Substitutions in a nanobody modelled against FliE

The target was FliE, a protein of the flagellar hook-basal body complex, from Proteinivoraceae. The site combined a largely hydrophobic helical surface with an extended segment near the N-terminus. All structures and outcomes described here were computed, and none was tested by experiment.

Target sequence: MIERIGANLNLTQRQGTTTNNKGFGYYLQNALKEVNRLEKEADNLTKKLAAGENVDLHDVMIATEKANIALQLTVQVRNKAVEAYNEIMRMQV

Starting nanobody: QVQLVESGGGLVQAGGSLRLSCGASGTNVPFDVMGWYRQASGKQRELVASITSGGSTEYADSVKGRFTISRDNAKNTVYLQMNSLKPEDTAVYYCKAVLGLLGFDLEYWGQGTQVTVSS

Co-folded model of the target and the binder:
């Protein structure tokens, strides 16, 4: 069973998202690129708010929180892979 | 930490109505999908109704015309208006919320609220 991220959470890989021959490291690099994109989006909205543009503080908070969630998810996926590797090594057959 | 909290369950006579609410705490991010599932004693959990952030709805055939799902995206809250209740609607009703991110669906579940319909 996949360990949940936080209470009452299940992770389900979306239909159409697959791991290909490039492996887990390639997925992790792409996830980190998406995290950086989300962080840049949040920073851009923050700058627009500070400049008095038509951006609500709520929108800035949502974008910032989404970037933080994406980072936490990336770390937990990496940690689950490390845990799975360690479990296999502990069994040593 | 995201938590979903259901309310509005209880005991009602057949033909009556209840309104369930499910509020999300621990996040400001609007969920892509919110919905209600139910599980009667000894049976598997089944979809009752779901609603996307854009307002698209889906209903189980057994509840169409009697139940109405709605949501308030600003409050991250989903509602289920249950009319013309029947004894077969008796179950624990669970709230579900889904956020899609990084190629995953993050599925959150509430602890459930009991709905009992007496004849």
């Amino acid at each position: 069973m996949i360990e949940r991220i936080g209470a009452n959470l299940n992770l389900t890989q979306r239909q159409g998202t697959t791991t290909n021959n490039k492996g887990f490291g390639y997925y992790l690099q792409n996830a980190l690129k998406e995290v950086n994109r989300l962080e840049k989006e949040a920073d851009n909205l923050t700058k627009k708010l500070a400049a008095g543009e038509n951006v609500d503080l709520h929108d800035v908070m949502i974008a910032t929180e989404k970037a933080n969630i994406a980072l936490q998810l990336t770390v937990q996926v990496r940690n689950k892979a490390v845990e799975a590797y360690n479990e296999i090594m502990r069994m040593q057959v | 930490q995201v938590q979903l909290v259901e309310s509005g369950g209880g005991l009602v006579q057949a033909g009556g109505s209840l309104r369930l609410s499910c509020g999300a705490s621990g996040t400001n991010v609007p969920f892509d999908v919110m919905g209600w599932y139910r599980q009667a004693s000894g049976k598997q959990r089944e979809l009752v109704a779901s609603i996307t952030s854009g307002g698209s709805t889906e209903y189980a055939d057994s509840v169409k015309g009697r139940f109405t799902i709605s949501r308030d995206n600003a409050k991250n809250t989903v509602y289920l208006q249950m009319n013309s209740l029947k004894p077969e609607d008796t179950a624990v009703y669970y709230c579900k919320a889904v956020l899609g991110l990084l190629g995953f669906d993050l599925e959150y579940w509430g602890q459930g609220t009991q709905v009992t319909v007496s004849s």

Residues were numbered sequentially along each chain, without an antibody numbering scheme. In the starting model, the binder's CDR3 paired backbone to backbone with the target's extended segment around N10, T12 and R14, and placed L101, L102 and F104 against the helices. Its CDR1 lay near target I62, E65 and K66. Each mutant was made from, and compared with, the best design so far, called the reference.

1. L102→F in CDR3 ranked lower than the starting design. The leucine had packed against target A31, E34, A70 and L73, with a backbone hydrogen bond to target Y27. The mutant could not be placed with confidence, so its contacts were unknown, but a rigid aromatic ring may have been too bulky for that space.

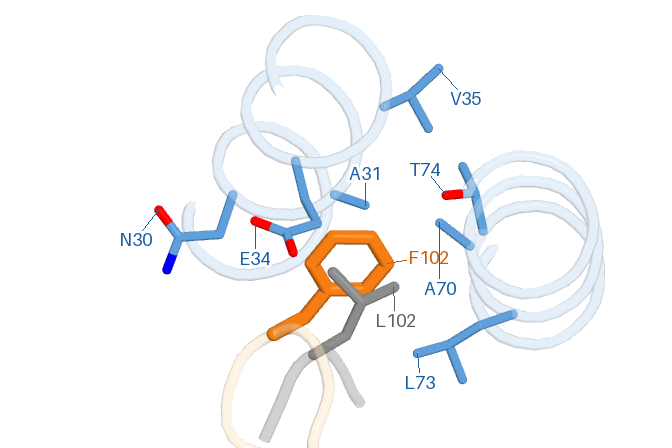
L102→F near target A31, E34, A70 and L73, with the old side chain in gray, the new one in orange and target residues in blue. Dashes in these pictures mark polar contacts in a single prediction; only those that persist from model to model count as bonds in the text.

2. L102→T together with L106→V lowered predicted affinity, and no reliable binding mode emerged. Both CDR3 leucines had made hydrophobic contacts, L102 with the helices and L106 with target L9 and L11. Shorter, β-branched side chains probably covered these surfaces less well, although the effects of the two substitutions could not be separated.

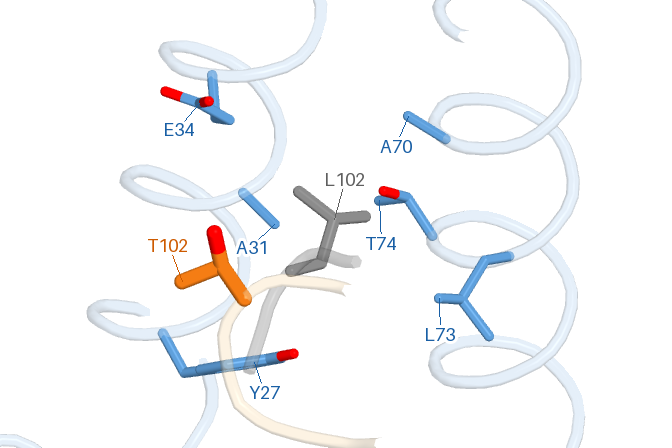
L102→T, laid onto the reference pose, among target Y27, A31, E34, A70 and L73.

3. G103→F in CDR3 left the ranking about level, and the reference was retained. The phenylalanine kept the glycine's backbone hydrogen bond to target R14, packed against target N30, K33 and E34, and added a backbone hydrogen bond to E34. Nearby, binder L101 gained contacts with target R14 and E34 but left I69 and A70. The gains and losses appeared to cancel.

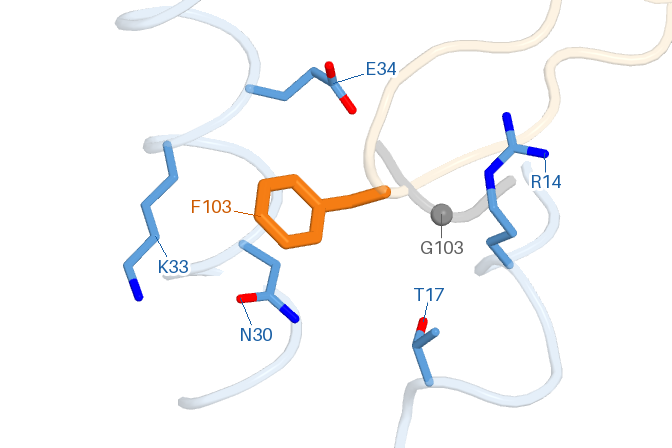
G103→F beside target R14, N30, K33 and E34.

4. L102→I was predicted to destabilize the complex, and the model gave no dependable placement. Isoleucine matches leucine in size and hydrophobicity but branches closer to the backbone. The result suggested that the space among target A31, E34, A70 and L73 was sensitive to side-chain shape.

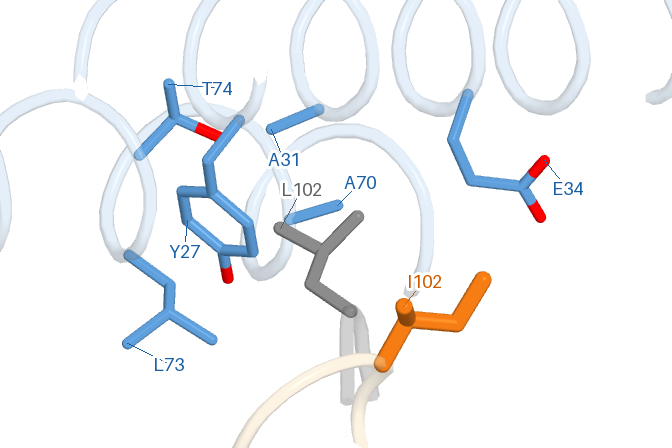
L102→I, superimposed on the reference pose, with target Y27, A31, E34, A70 and L73.

5. The pair G26→K in CDR1 and Y108→I in CDR3 ranked lower. Binder G26 had only grazed target E65, while Y108 had packed against target L9. A lysine could in principle pair with that glutamate, but the mutant's position was too uncertain to show any such contact. Either substitution could have been responsible.

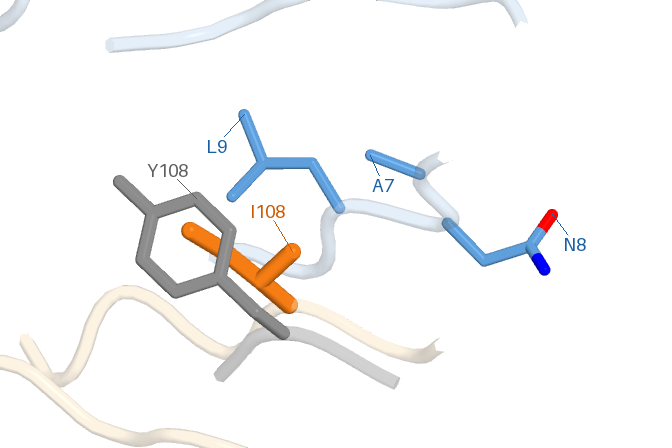
Y108→I next to target A7, N8 and L9.

6. With L101→Y in CDR3, predicted affinity was lower. The leucine had rested on target K66, I69 and A70, and the tyrosine mutant yielded no trustworthy model of the complex. A broad ring tipped with a hydroxyl may have suited this mostly aliphatic patch poorly.

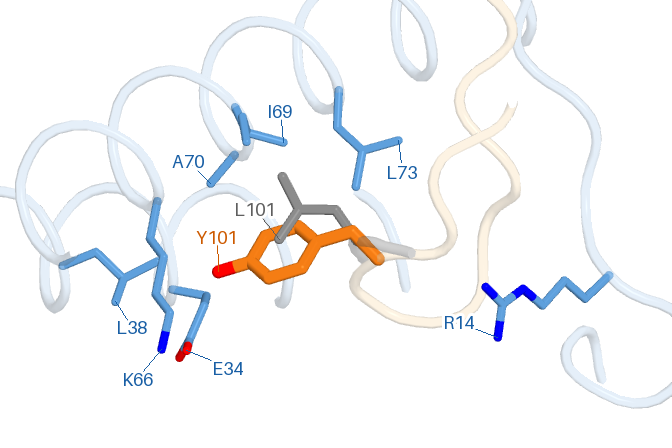
L101→Y with target R14, E34, K66, I69, A70 and L73.

7. L102→V ranked below the reference, again without a well-defined binding mode. Valine is hydrophobic but shorter than leucine, and probably could not span the gap between target A31 on one side and A70 and L73 on the other. Hydrophobicity alone did not seem sufficient here.

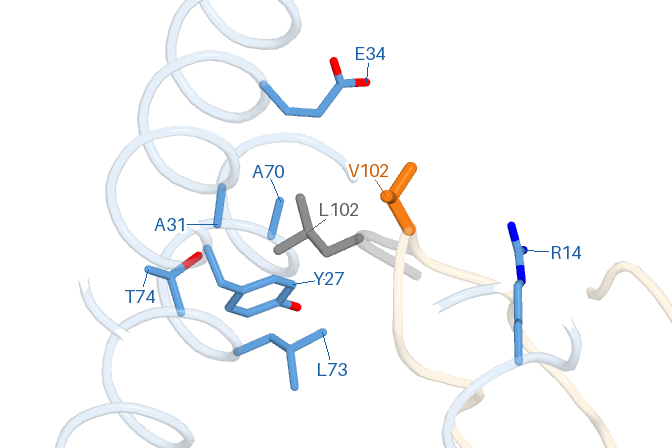
L102→V, overlaid on the reference pose, near target Y27, A31, A70 and L73.

8. G103→A combined with L106→Q was predicted to destabilize the complex, which could not be modelled reliably. Alanine added a methyl group where the binder's backbone met target R14, and glutamine put a polar amide where leucine had touched target L9 and L11. Since position 103 had tolerated phenylalanine, the glutamine was a plausible cause, but neither substitution was tested alone.

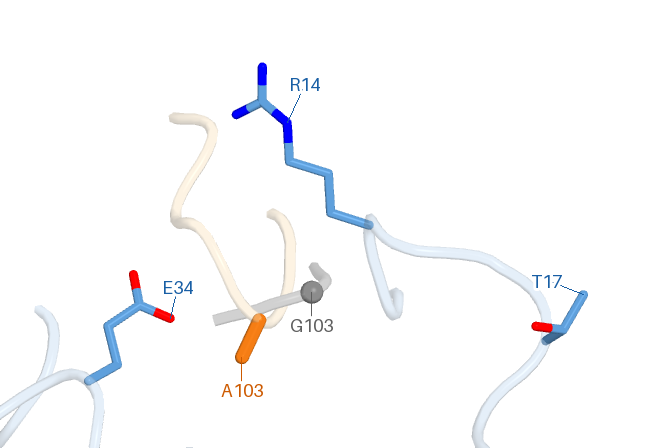
G103→A near target R14, T17 and E34.

9. F104→G in CDR3 gave lower predicted affinity and left the binder's placement unresolved. The phenyl ring had contacted target Q13, Y27, L73 and V77, bridging the extended segment and the helices. Glycine removed the whole side chain and probably loosened the loop as well.

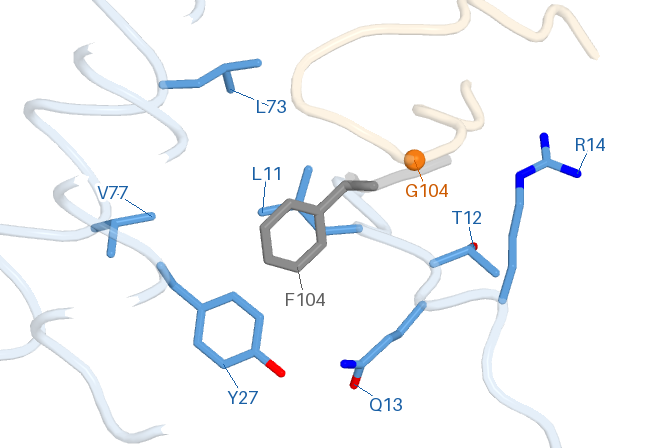
F104→G amid target L11, Q13, Y27, L73 and V77.

10. F104→N also ranked lower, with no credible pose. Asparagine is smaller than phenylalanine and needs hydrogen-bond partners when buried. It was probably a poor substitute for the ring against target Y27, L73 and V77.

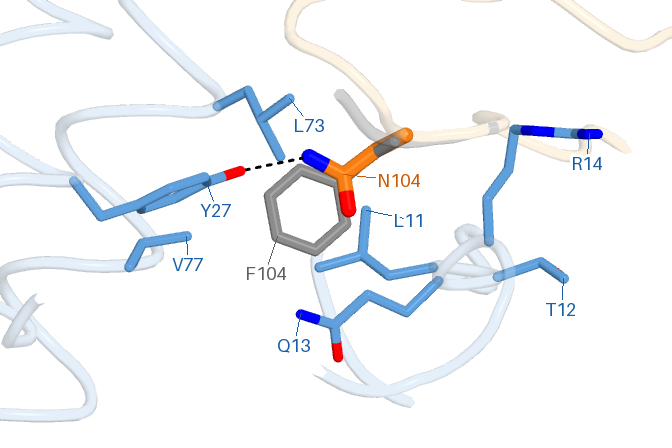
F104→N surrounded by target L11, Q13, Y27, L73 and V77.

11. G100→Q with L106→I, both in CDR3, raised predicted affinity, and this mutant became the reference. The glutamine packed against target R14, which glycine had hardly reached, and the isoleucine preserved the hydrophobic contacts with target L9 and L11. Binder F104 now touched target L11, while binder E107 and Y108 lost their packing against target N10 and L9, respectively. Better coverage of R14 and L11 may have explained the gain, but it could not be assigned to one substitution.

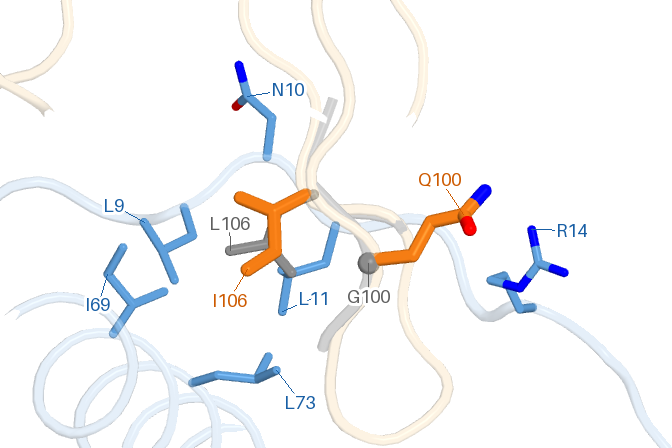
G100→Q and L106→I with target L9, N10, L11 and R14.

12. L102→N ranked lower than the new reference. The binder shifted, and the asparagine made only a backbone hydrogen bond to target E34, in place of the leucine's helical packing and bond to target Y27. Binder L101 left target I69 and A70, and F104 lost target Q13. New contacts, including binder V29 with target I69 and L99 with target K66, evidently did not compensate. As with the other replacements, leucine's combination of shape and hydrophobicity seemed to be missed.

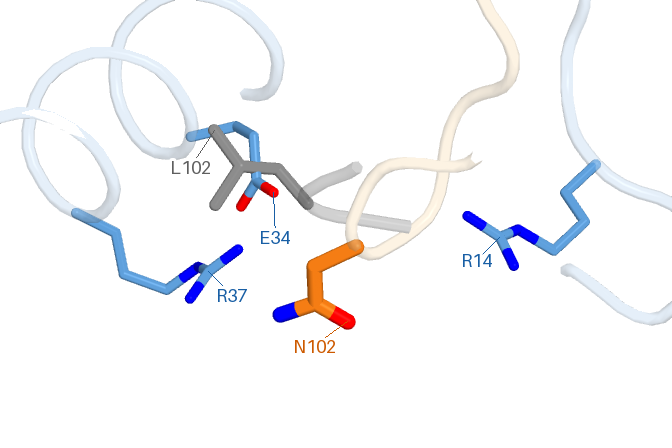
L102→N near target R14, E34 and R37, with the old binder laid onto the new pose.

13. N28→P in CDR1 left predicted affinity essentially unchanged and was not carried forward. The proline packed against target M61, I62 and E65, and binder V29 gained contact with I62. However, proline has no backbone NH, and the hydrogen bond from this position to target E65 disappeared, as did the one from binder T27. Added packing appeared to offset the lost polar contacts.

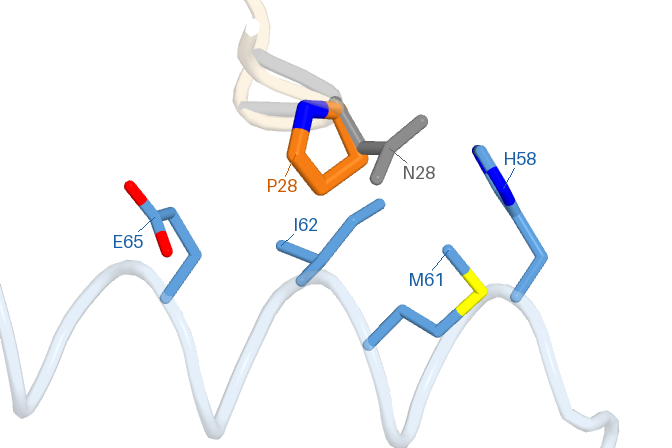
N28→P facing target H58, M61, I62 and E65.

14. L101→M was predicted to stabilize the complex and was adopted into the reference. Methionine kept the contacts with target I69 and A70 and exchanged K66 for L73. In CDR1, binder N28 gained packing against target H58, while P30 lost it against target I62. A flexible, unbranched side chain may have followed this hydrophobic surface better than either leucine or the rigid tyrosine.

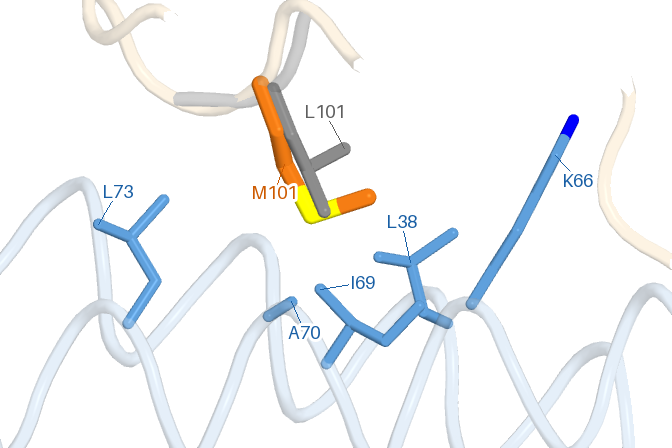
L101→M alongside target K66, I69, A70 and L73.

15. F104→V ranked far lower. Valine retained contact with target Q13 and L73 but no longer reached L11, Y27 or V77, and binder M101 slipped from target L73 toward K66. Together with the glycine and asparagine mutants, this suggested that the position needed a large hydrophobic side chain to join the two parts of the site.

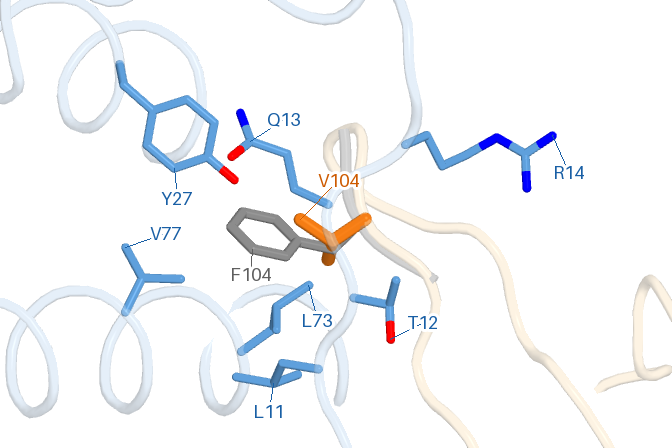
F104→V with target L11, Q13, Y27, L73 and V77.

16. Predicted affinity fell sharply with G103→R. The arginine kept the backbone bond to target R14 and packed against target N30, but it lost a backbone hydrogen bond to target T17 that glycine made in this reference. It also brought a positive charge close to target K33, which was probably repulsive. Binder M101 left target I69 and A70, although a similar loss had accompanied phenylalanine at position 103 without a net penalty.

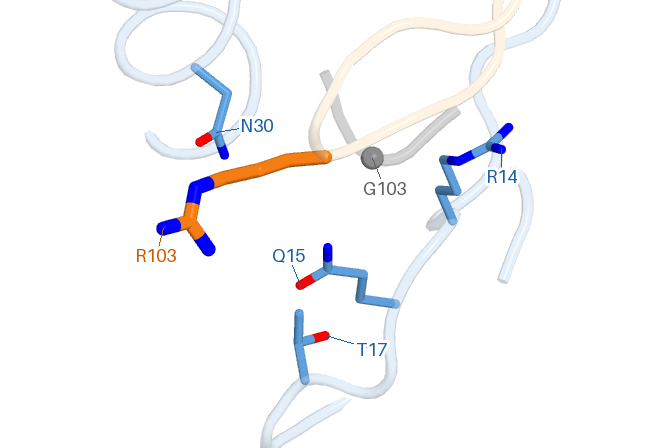
G103→R near target R14, Q15, T17 and N30.

17. G103→N was predicted to destabilize the complex strongly. The binder moved, and hydrogen bonds to target Y26 and N30 replaced the glycine's backbone bonds to target R14 and T17. Binder M101 again left target I69 and A70, turning toward R14 and E34. Size alone could not explain the result, given the neutral outcome with phenylalanine in an earlier reference. The polar side chain may have drawn the loop away from its backbone pairing.

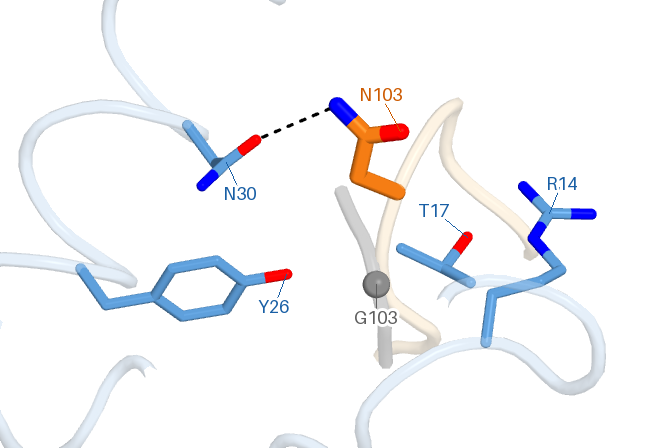
G103→N among target R14, T17, Y26 and N30.

18. D105→Q in CDR3 ranked far below the reference. The backbone hydrogen bond to target T12 survived, but the aspartate's salt bridge and packing with target R14 were gone. Binder I106 also lost contact with target L11, and E107 lost a hydrogen bond to target T12. The negative charge probably secured R14 and helped hold the neighboring residues against the extended segment.

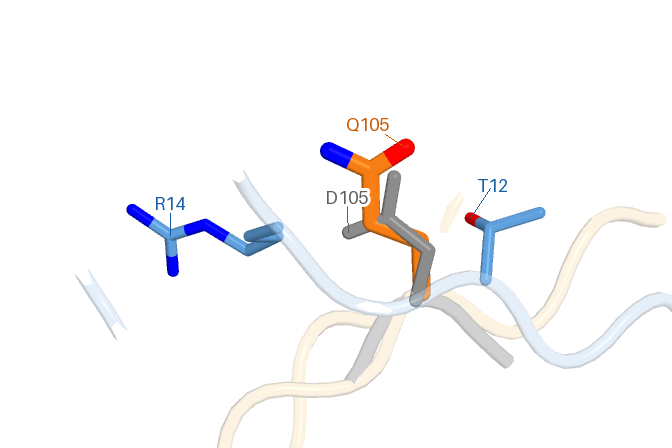
D105→Q beside target T12 and R14.

19. For E107→W in CDR3, predicted affinity was higher, and the substitution was kept. Tryptophan preserved the backbone pairing with target N10 and the hydrogen bond to T12, while adding packing against N10 and L11 and a further backbone hydrogen bond to N10. Binder F104 also gained contact with target T12. The glutamate had formed no salt bridge, so the indole probably buried more surface at little electrostatic cost.

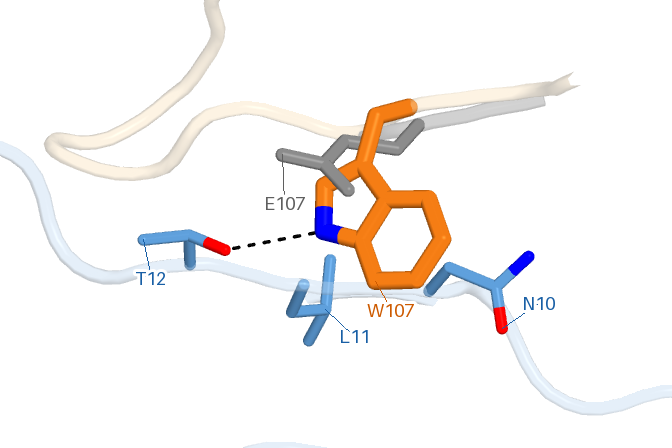
E107→W against target N10, L11 and T12.

The best design carried G100→Q, L101→M, L106→I and E107→W. It ranked far higher than the starting nanobody, although its predicted interface was only moderately confident.

Final nanobody: QVQLVESGGGLVQAGGSLRLSCGASGTNVPFDVMGWYRQASGKQRELVASITSGGSTEYADSVKGRFTISRDNAKNTVYLQMNSLKPEDTAVYYCKAVLQMLGFDIWYWGQGTQVTVSS

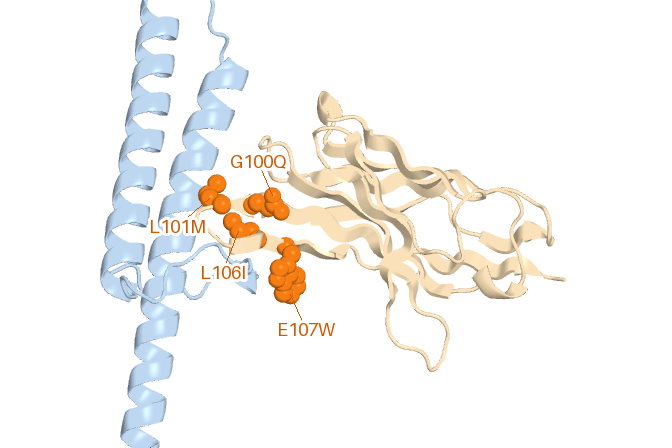
The final complex, with the target in pale blue, the binder in pale orange and side chains that differ from the start as orange spheres.

Overall, the predictions favored a CDR3 that paired with the target's extended segment while filling the adjacent helical surface. Binder L102, F104 and D105 appeared to carry the interface: leucine among target A31, A70 and L73, a large hydrophobic ring against target Y27, L73 and V77, and a negative charge beside target R14. The models also preferred flexible methionine at binder position 101 and tryptophan at 107. Glutamine at 100 and isoleucine at 106 were favored as a pair, and CDR1 accepted a trade of hydrogen bonds for packing near target E65.

The predictions argued against reshaping binder L102, shrinking F104, neutralizing D105 or placing tyrosine at 101. At binder position 103 they supported glycine and tolerated phenylalanine, but strongly disfavored asparagine and a positively charged arginine near target K33.